# A nanobody against a universal stress protein from Oceanimonas

The starting design is a 126-residue nanobody whose CDR3 loop lies along a strand of the target, a universal stress protein from Oceanimonas, and reaches the helix beside it.

Target sequence: MSVITHILYATDFSDGAAEAAALARDLAEVHGARLHLLHVITELDDRHRRGIPASVMEAFVKEVKTQAMADLHSFQRRYFQGLENQLTTELRLGHSADEILASATETGASLIVLGTRSRRGMEKWLIGSTAERVLRQSALPVLTVPKRS

Starting nanobody: QVQLQESGGGLVAAGGSLRLSCAASGNTSGIDVMGWYRQAPGKERELVASITSGGSTKYADSVKGRFTISRDNAKNTVYLAMASLKPEDTAVYYCAAELDLSKGRPPWFIRITMYWGQGTQVTVSS

Folding the sequences together gives this model.
């Protein structure tokens, strides 16, 4: 009986995502596990809550949501084609680490898979703030996947 | 967790008709939009048709007038009636269901989950 039954893979669509996606796919196939593909929209969280009228924020969020859904579907097609009956995709807006941990709890994940690089191109030896916080706060096994150079 | 089961695919001559169905089971509360996507060899997956629980429909331009989507809310089942089929309609057809927990929440609250069926092959011979 496999300990790994539900895998949450969170992606920010960065360069390093290919390696993490490949490993998440391999683990899901080998274990017959369900795969939950999560993307968290973060670009609106702190900067736009301050002083922006609700109507302007609503229109902008609608556009960001539409683009993020398209990107998530493209990512799914690129890396997870053929896994549809094992795969669920999810879009959230919020603080990356908080939403990753909440989604993991809500979906009953047994493993969290993340890339280690931030979107800002930090060196491969540095863990991005999202991965660091998830590693520090998770009660679940967390697999961090570096980008190969 | 929602499971989607497609049926009704197969081989059909050009000009013919097929009817796909997709039944949703499991925890289906909160599912509003259901529909069909298709993926032909070497092409990206595209929306074919979708329908809300209230009956609002959308169609890809390439299928308007030939395909009709319908839904039985009591059975959580969506149907795609395909008529005047062309070889270009050859693809794997996937049922999809959208759970949108953002509805009725502030605009900065987004929580959307998509569920997919395994796919059913439709082949249209010339």

Numbering runs sequentially along each chain and follows no antibody scheme. All structures and binding effects here are model predictions, and experiments might show otherwise.

The binder's Ile110, Ile112 and Met114 form backbone hydrogen bonds with target Leu93, Leu91 and Thr89, respectively. Binder Arg111 makes salt bridges with target Glu99 and Glu106, while the nanobody framework meets target Arg34, Gln76, Arg77, Glu84 and Asn85. Each mutant is built from the best design so far, the incumbent, and compared with it. Mutations always refer to the binder.

## CDR3 between strand and helix

Ile110→Val is predicted to be harmless, with no clear gain. Isoleucine touches target Val61, Lys65, Leu91 and Leu93. The shorter valine gives up Val61 but keeps the rest, including the backbone bond, and binder Pro107 picks up target Met57. The Val61 contact therefore seems dispensable, and the starting design remains the incumbent.

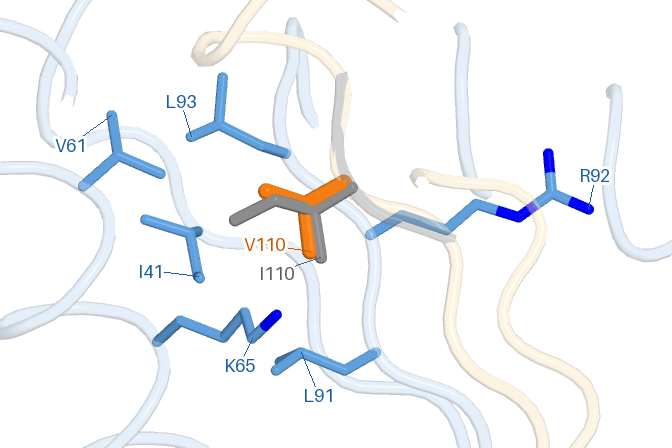
Ile110→Val near target Val61, Lys65, Leu91 and Leu93, with the old side chain gray, the new one orange and target residues blue. Throughout, dashed lines are the polar contacts of just the one model drawn; only those that persist from model to model count as bonds in the text.

Trp108→Arg scores below the incumbent and is dropped. Either side chain only grazes target Leu93, and binder Ile112 even gains contact with target Leu91. The contacts do not explain this loss.

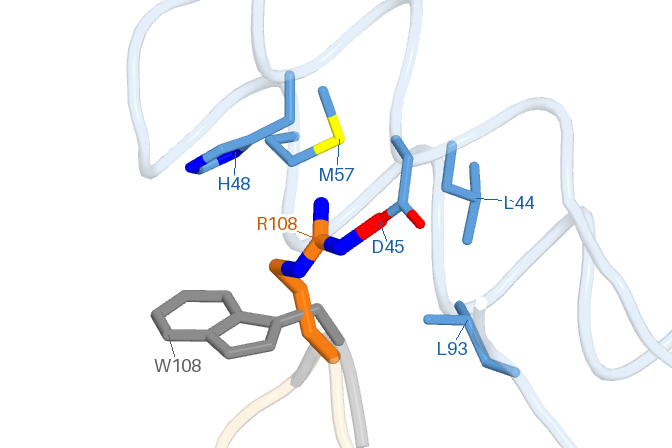
Trp108→Arg with target Leu44, Asp45, His48, Met57 and Leu93.

Ile112→Phe is predicted to weaken binding, so isoleucine stays. The ring keeps the contacts with target Lys65 and Met69 and adds packing against Leu91, whose backbone bond survives. Extra contact need not mean a better fit: perhaps this space suits a compact, branched side chain.

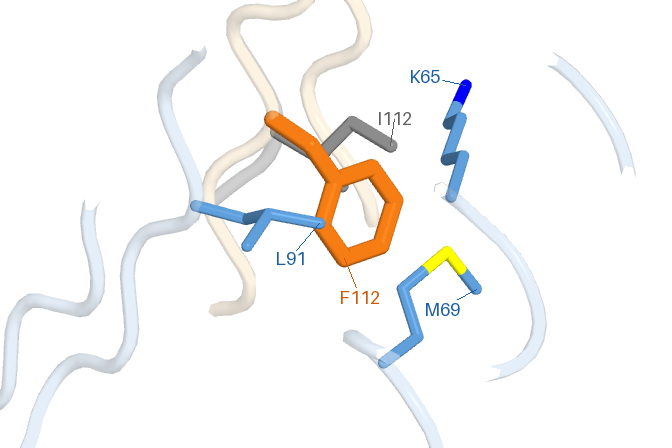
Ile112→Phe with target Lys65, Met69 and Leu91.

With Pro107→Leu, predicted binding is about unchanged. Proline rests against Glu58 on the target helix, whereas leucine also reaches Met57 and Val61, and binder Trp108 now meets Met57. The broader hydrophobic contact does not displace the incumbent.

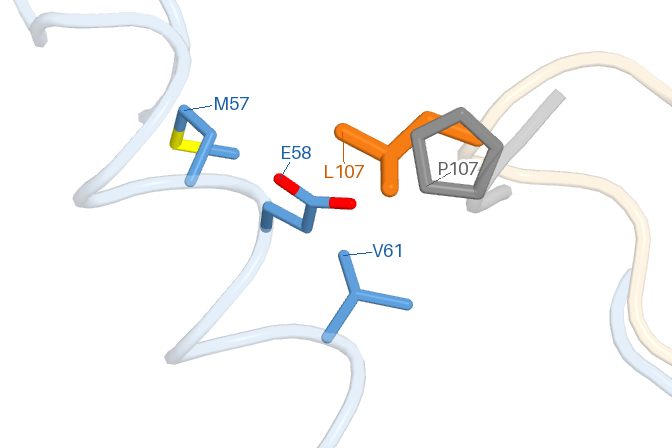
Pro107→Leu with target Met57, Glu58 and Val61.

Pro107→Ile also scores level with the incumbent and is set aside. Like proline, isoleucine touches only target Glu58. The position apparently tolerates aliphatic side chains of different shapes.

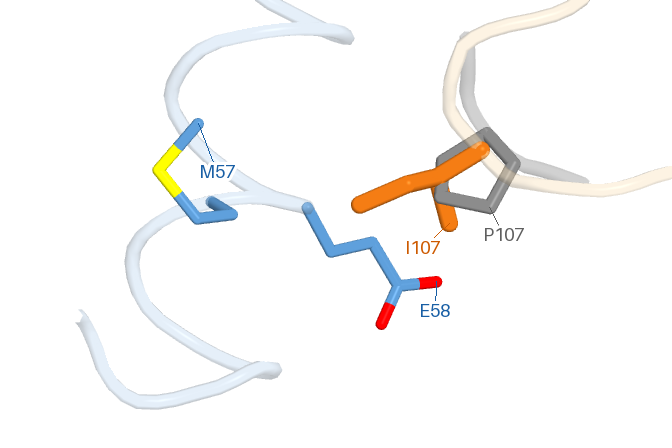
Pro107→Ile with target Met57 and Glu58.

Together, Ile110→Leu and Thr113→Pro are predicted to destabilize the complex, and neither is kept. Leucine loses target Val61, as valine did without penalty. Proline settles against target Glu90, which threonine only skimmed. Gains elsewhere, including a salt bridge from binder Glu98 to target Lys65, do not compensate. Proline lacks a backbone NH and may strain this extended segment, but the two effects cannot be separated.

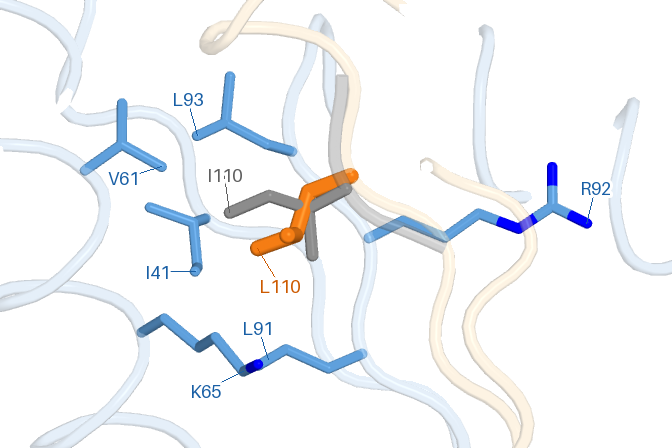
Ile110→Leu with target Ile41, Val61, Lys65 and Leu91 to Leu93.

## The helix face and the strand near Thr88

The mutant combining Pro107→Phe and Tyr115→Trp is predicted to bind more tightly and becomes the incumbent. Phenylalanine extends the contact from target Glu58 to Met57 and Val61. Tryptophan keeps tyrosine's packing against target Thr88 and adds a hydrogen bond to it. Elsewhere, binder Gln1 gains a hydrogen bond to target Arg34, and binder Met114 touches target Met69. Neither mutation can take the credit alone, especially as leucine at 107 reached the same helix residues without benefit.

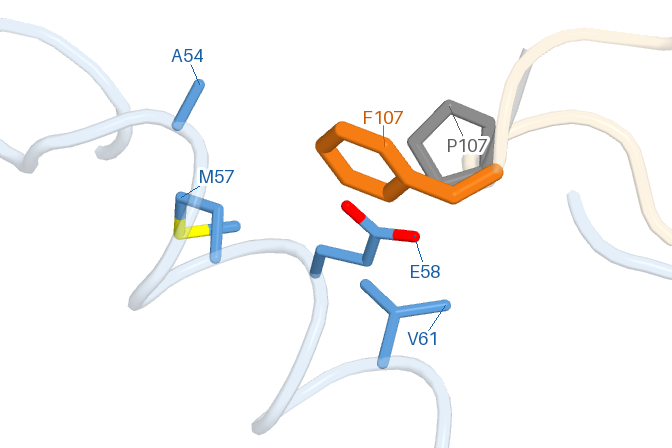
Pro107→Phe with target Ala54, Met57, Glu58 and Val61.

## The middle of the paired strand

Ile110→Glu with Ile112→Asn scores far below the incumbent and is discarded. The isoleucines lay against target Leu91, Leu93, Met69 and Lys65, among others, but the mutant cannot be placed reliably on the target. Polar groups plausibly pay to shed water on this largely hydrophobic surface and get little back.

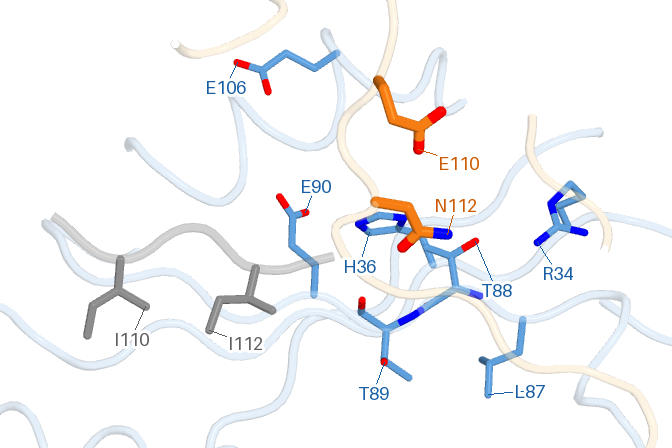
Ile110→Glu and Ile112→Asn laid onto the earlier design's pose, with target Arg34, His36, Leu87 to Glu90 and Glu106.

Pairing Trp108→Gly with Arg111→Pro is predicted to be very harmful, and the incumbent stands. Tryptophan only brushed target Leu93, while arginine in the incumbent forms salt bridges with target Glu90 and Glu106 and lies against Arg92. No trustworthy binding arrangement emerges. Lost charge and an altered backbone could both contribute.

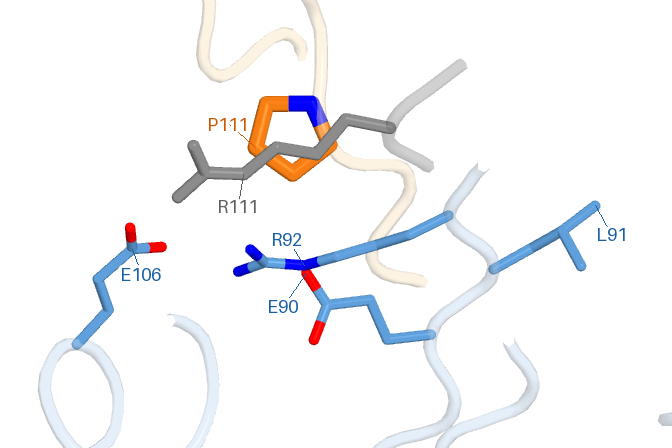
Arg111→Pro laid onto the earlier design's pose, with target Glu90, Leu91, Arg92 and Glu106.

Arg111→Gly with Tyr115's replacement changed again, Trp115→Phe, is predicted to weaken binding greatly and is not retained. The position of the binder is again uncertain. Glycine cannot make arginine's salt bridges, and phenylalanine has no side-chain donor for a hydrogen bond to target Thr88, so either change could matter.

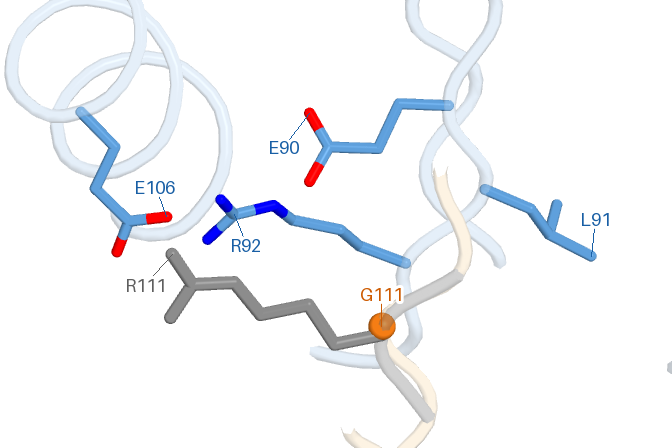
Arg111→Gly with target Glu90, Leu91, Arg92 and Glu106.

Arg111→Leu alone scores far below the incumbent, so arginine stays. Leucine still touches target Glu90 and Arg92, but the salt bridges vanish, as does binder Gln1's hydrogen bond to target Arg34. Pairing with the glutamates appears to outweigh any repulsion from the target's nearby Arg92.

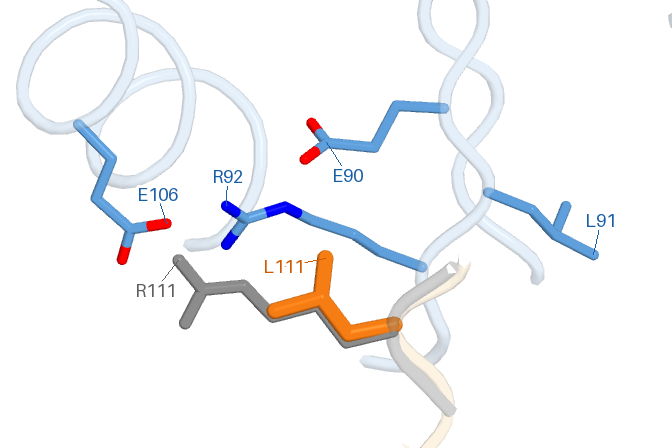
Arg111→Leu with target Glu90, Leu91, Arg92 and Glu106.

The mutant carrying Asp100→Glu and Arg111→Ser is predicted to bind more weakly and is dropped. Glutamate forms a salt bridge with target Lys65, which aspartate hardly reached. Serine loses arginine's salt bridges and only skims target Glu90 to Arg92, and binder Trp116 loses a hydrogen bond to target Gln76. The setback is milder than with leucine, though whether the new salt bridge cushions it is unresolved.

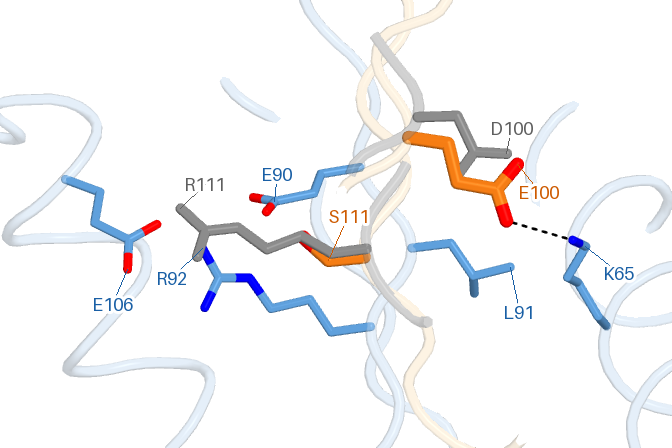
Arg111→Ser and Asp100→Glu with target Lys65, Glu90 to Arg92 and Glu106.

Phe107→Lys plus Ile110→Phe is predicted to destabilize the complex severely, leaving the incumbent in place. Lysine gains a salt bridge with target Glu58 but loses Met57 and Val61. The ring at 110 adds target Ile41 and Val61, loses Arg92 and keeps its backbone bond. Lost hydrophobic cover at 107 or crowding at 110 could be responsible.

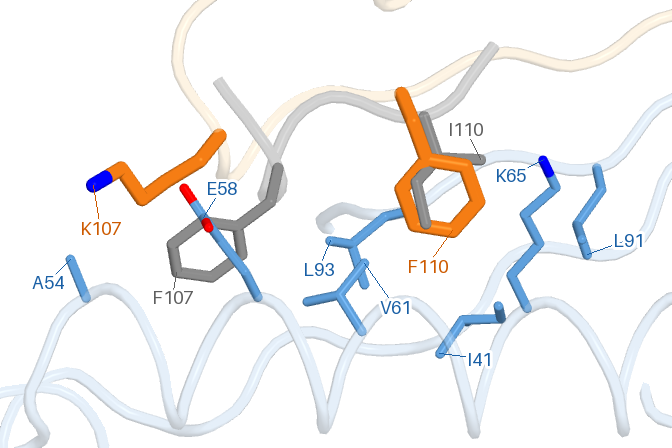
Ile110→Phe and Phe107→Lys with target Ile41, Ala54, Glu58, Val61, Lys65, Leu91 and Leu93.

Ile112→Pro scores far below the incumbent and is rejected. Isoleucine touched target Lys65 and Met69 and paired with the Leu91 backbone, whereas the mutant has no dependable placement. Proline cannot donate a backbone hydrogen bond, which probably disrupts the strand pairing.

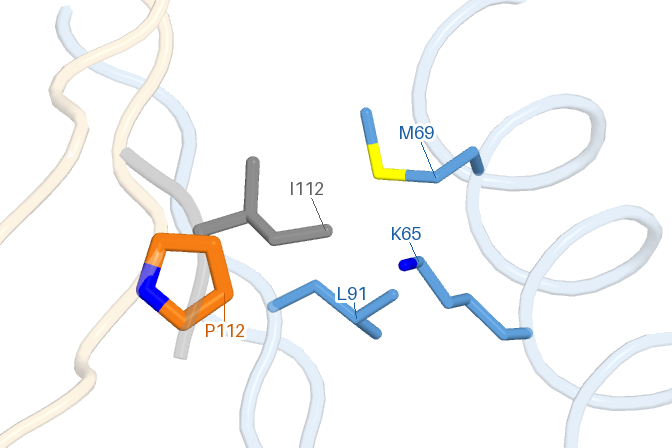
Ile112→Pro laid onto the earlier design's pose, with target Lys65, Met69 and Leu91.

Ile112→Glu is likewise predicted to be very harmful and is not kept. Glutamate retains a backbone NH and might seem a match for target Lys65, yet no convincing complex results. This suggests that the site needs isoleucine's nonpolar contact with target Met69 and the lysine's hydrocarbon chain.

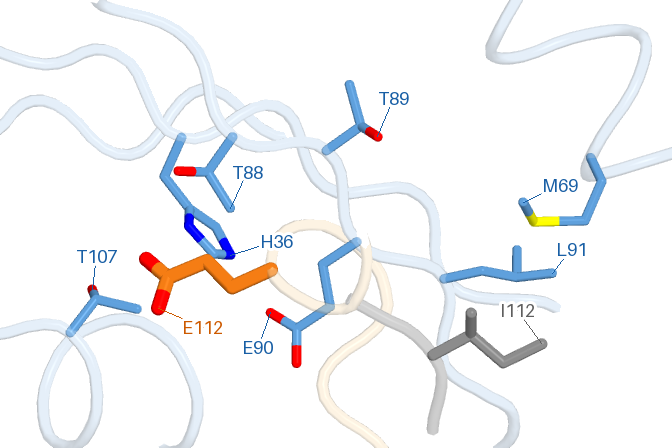
Ile112→Glu laid onto the earlier design's pose, with target His36, Met69, Thr88 to Leu91 and Thr107.

## Around target His73 and Glu90

Met114→Glu is predicted to strengthen binding, and this mutant becomes the incumbent. Glutamate preserves methionine's contact with target Met69 and its backbone bond to Thr89, while adding packing and a hydrogen bond with His73. The carboxylate probably succeeds here because it finds a well-placed polar partner.

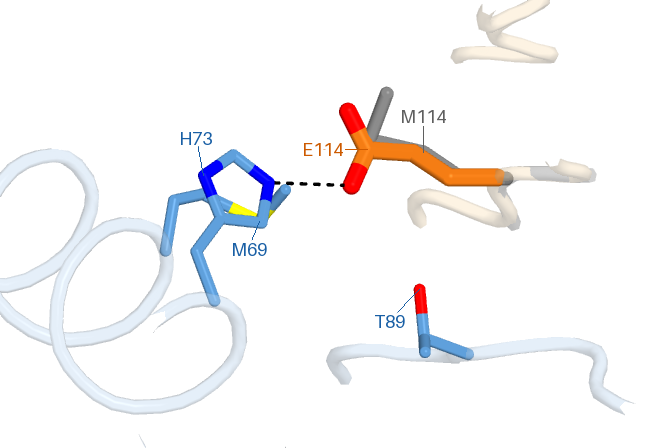
Met114→Glu with target Met69, His73 and Thr89.

Arg111→Pro on its own scores far below this incumbent and is discarded. Arginine lay against target Arg92 and formed a salt bridge with Glu106; with proline, the binder's placement is unreliable. Proline thus causes a large predicted loss even with binder Trp108 intact, plausibly by removing the charge and constraining the backbone.

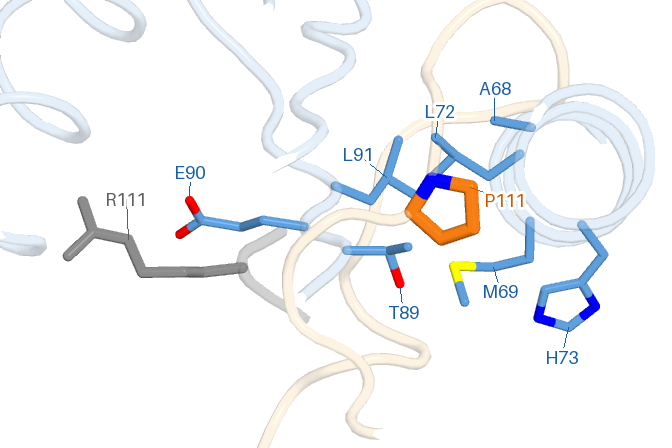
Arg111→Pro laid onto the earlier design's pose, with target Ala68, Met69, Leu72, His73 and Thr89 to Leu91.

## What the target wants

The best design overall carries Pro107→Phe, Met114→Glu and Tyr115→Trp. It scores far above the starting design, and its interface is predicted with confidence.

Final nanobody: QVQLQESGGGLVAAGGSLRLSCAASGNTSGIDVMGWYRQAPGKERELVASITSGGSTKYADSVKGRFTISRDNAKNTVYLAMASLKPEDTAVYYCAAELDLSKGRPFWFIRITEWWGQGTQVTVSS

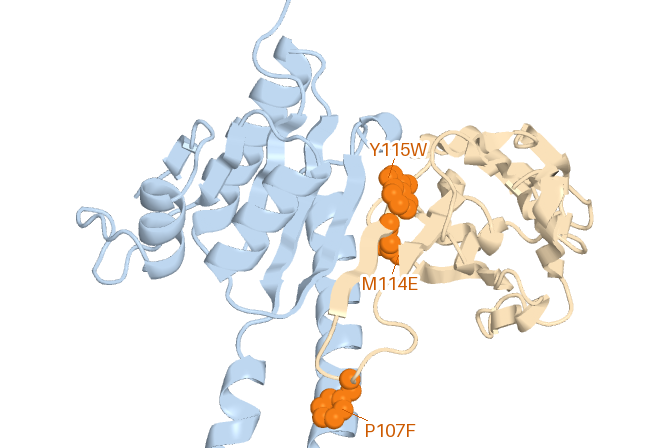
The whole final complex, with the target pale blue, the binder pale orange and side chains that differ from the start as orange spheres.

The predictions favor a CDR3 whose backbone pairs with target Thr89, Leu91 and Leu93, supported by framework contacts around target Gln76 and Glu84. Binder positions 110 and 112 do best with branched hydrophobic side chains: isoleucine or valine at 110, and isoleucine at 112. Between them, position 111 favors arginine, within reach of target Glu106.

On either side of this core, the predictions favor glutamate at binder position 114, hydrogen-bonded to target His73, and the combination of Phe107 against the target helix with Trp115 at target Thr88. Binder Trp108 is worth keeping, although its contacts do not show why.

They argue against proline at 111 or 112, loss of the positive charge at 111, and an acidic or aromatic side chain at 112. Added contacts alone are a poor guide, since several mutants gain them and still score no better.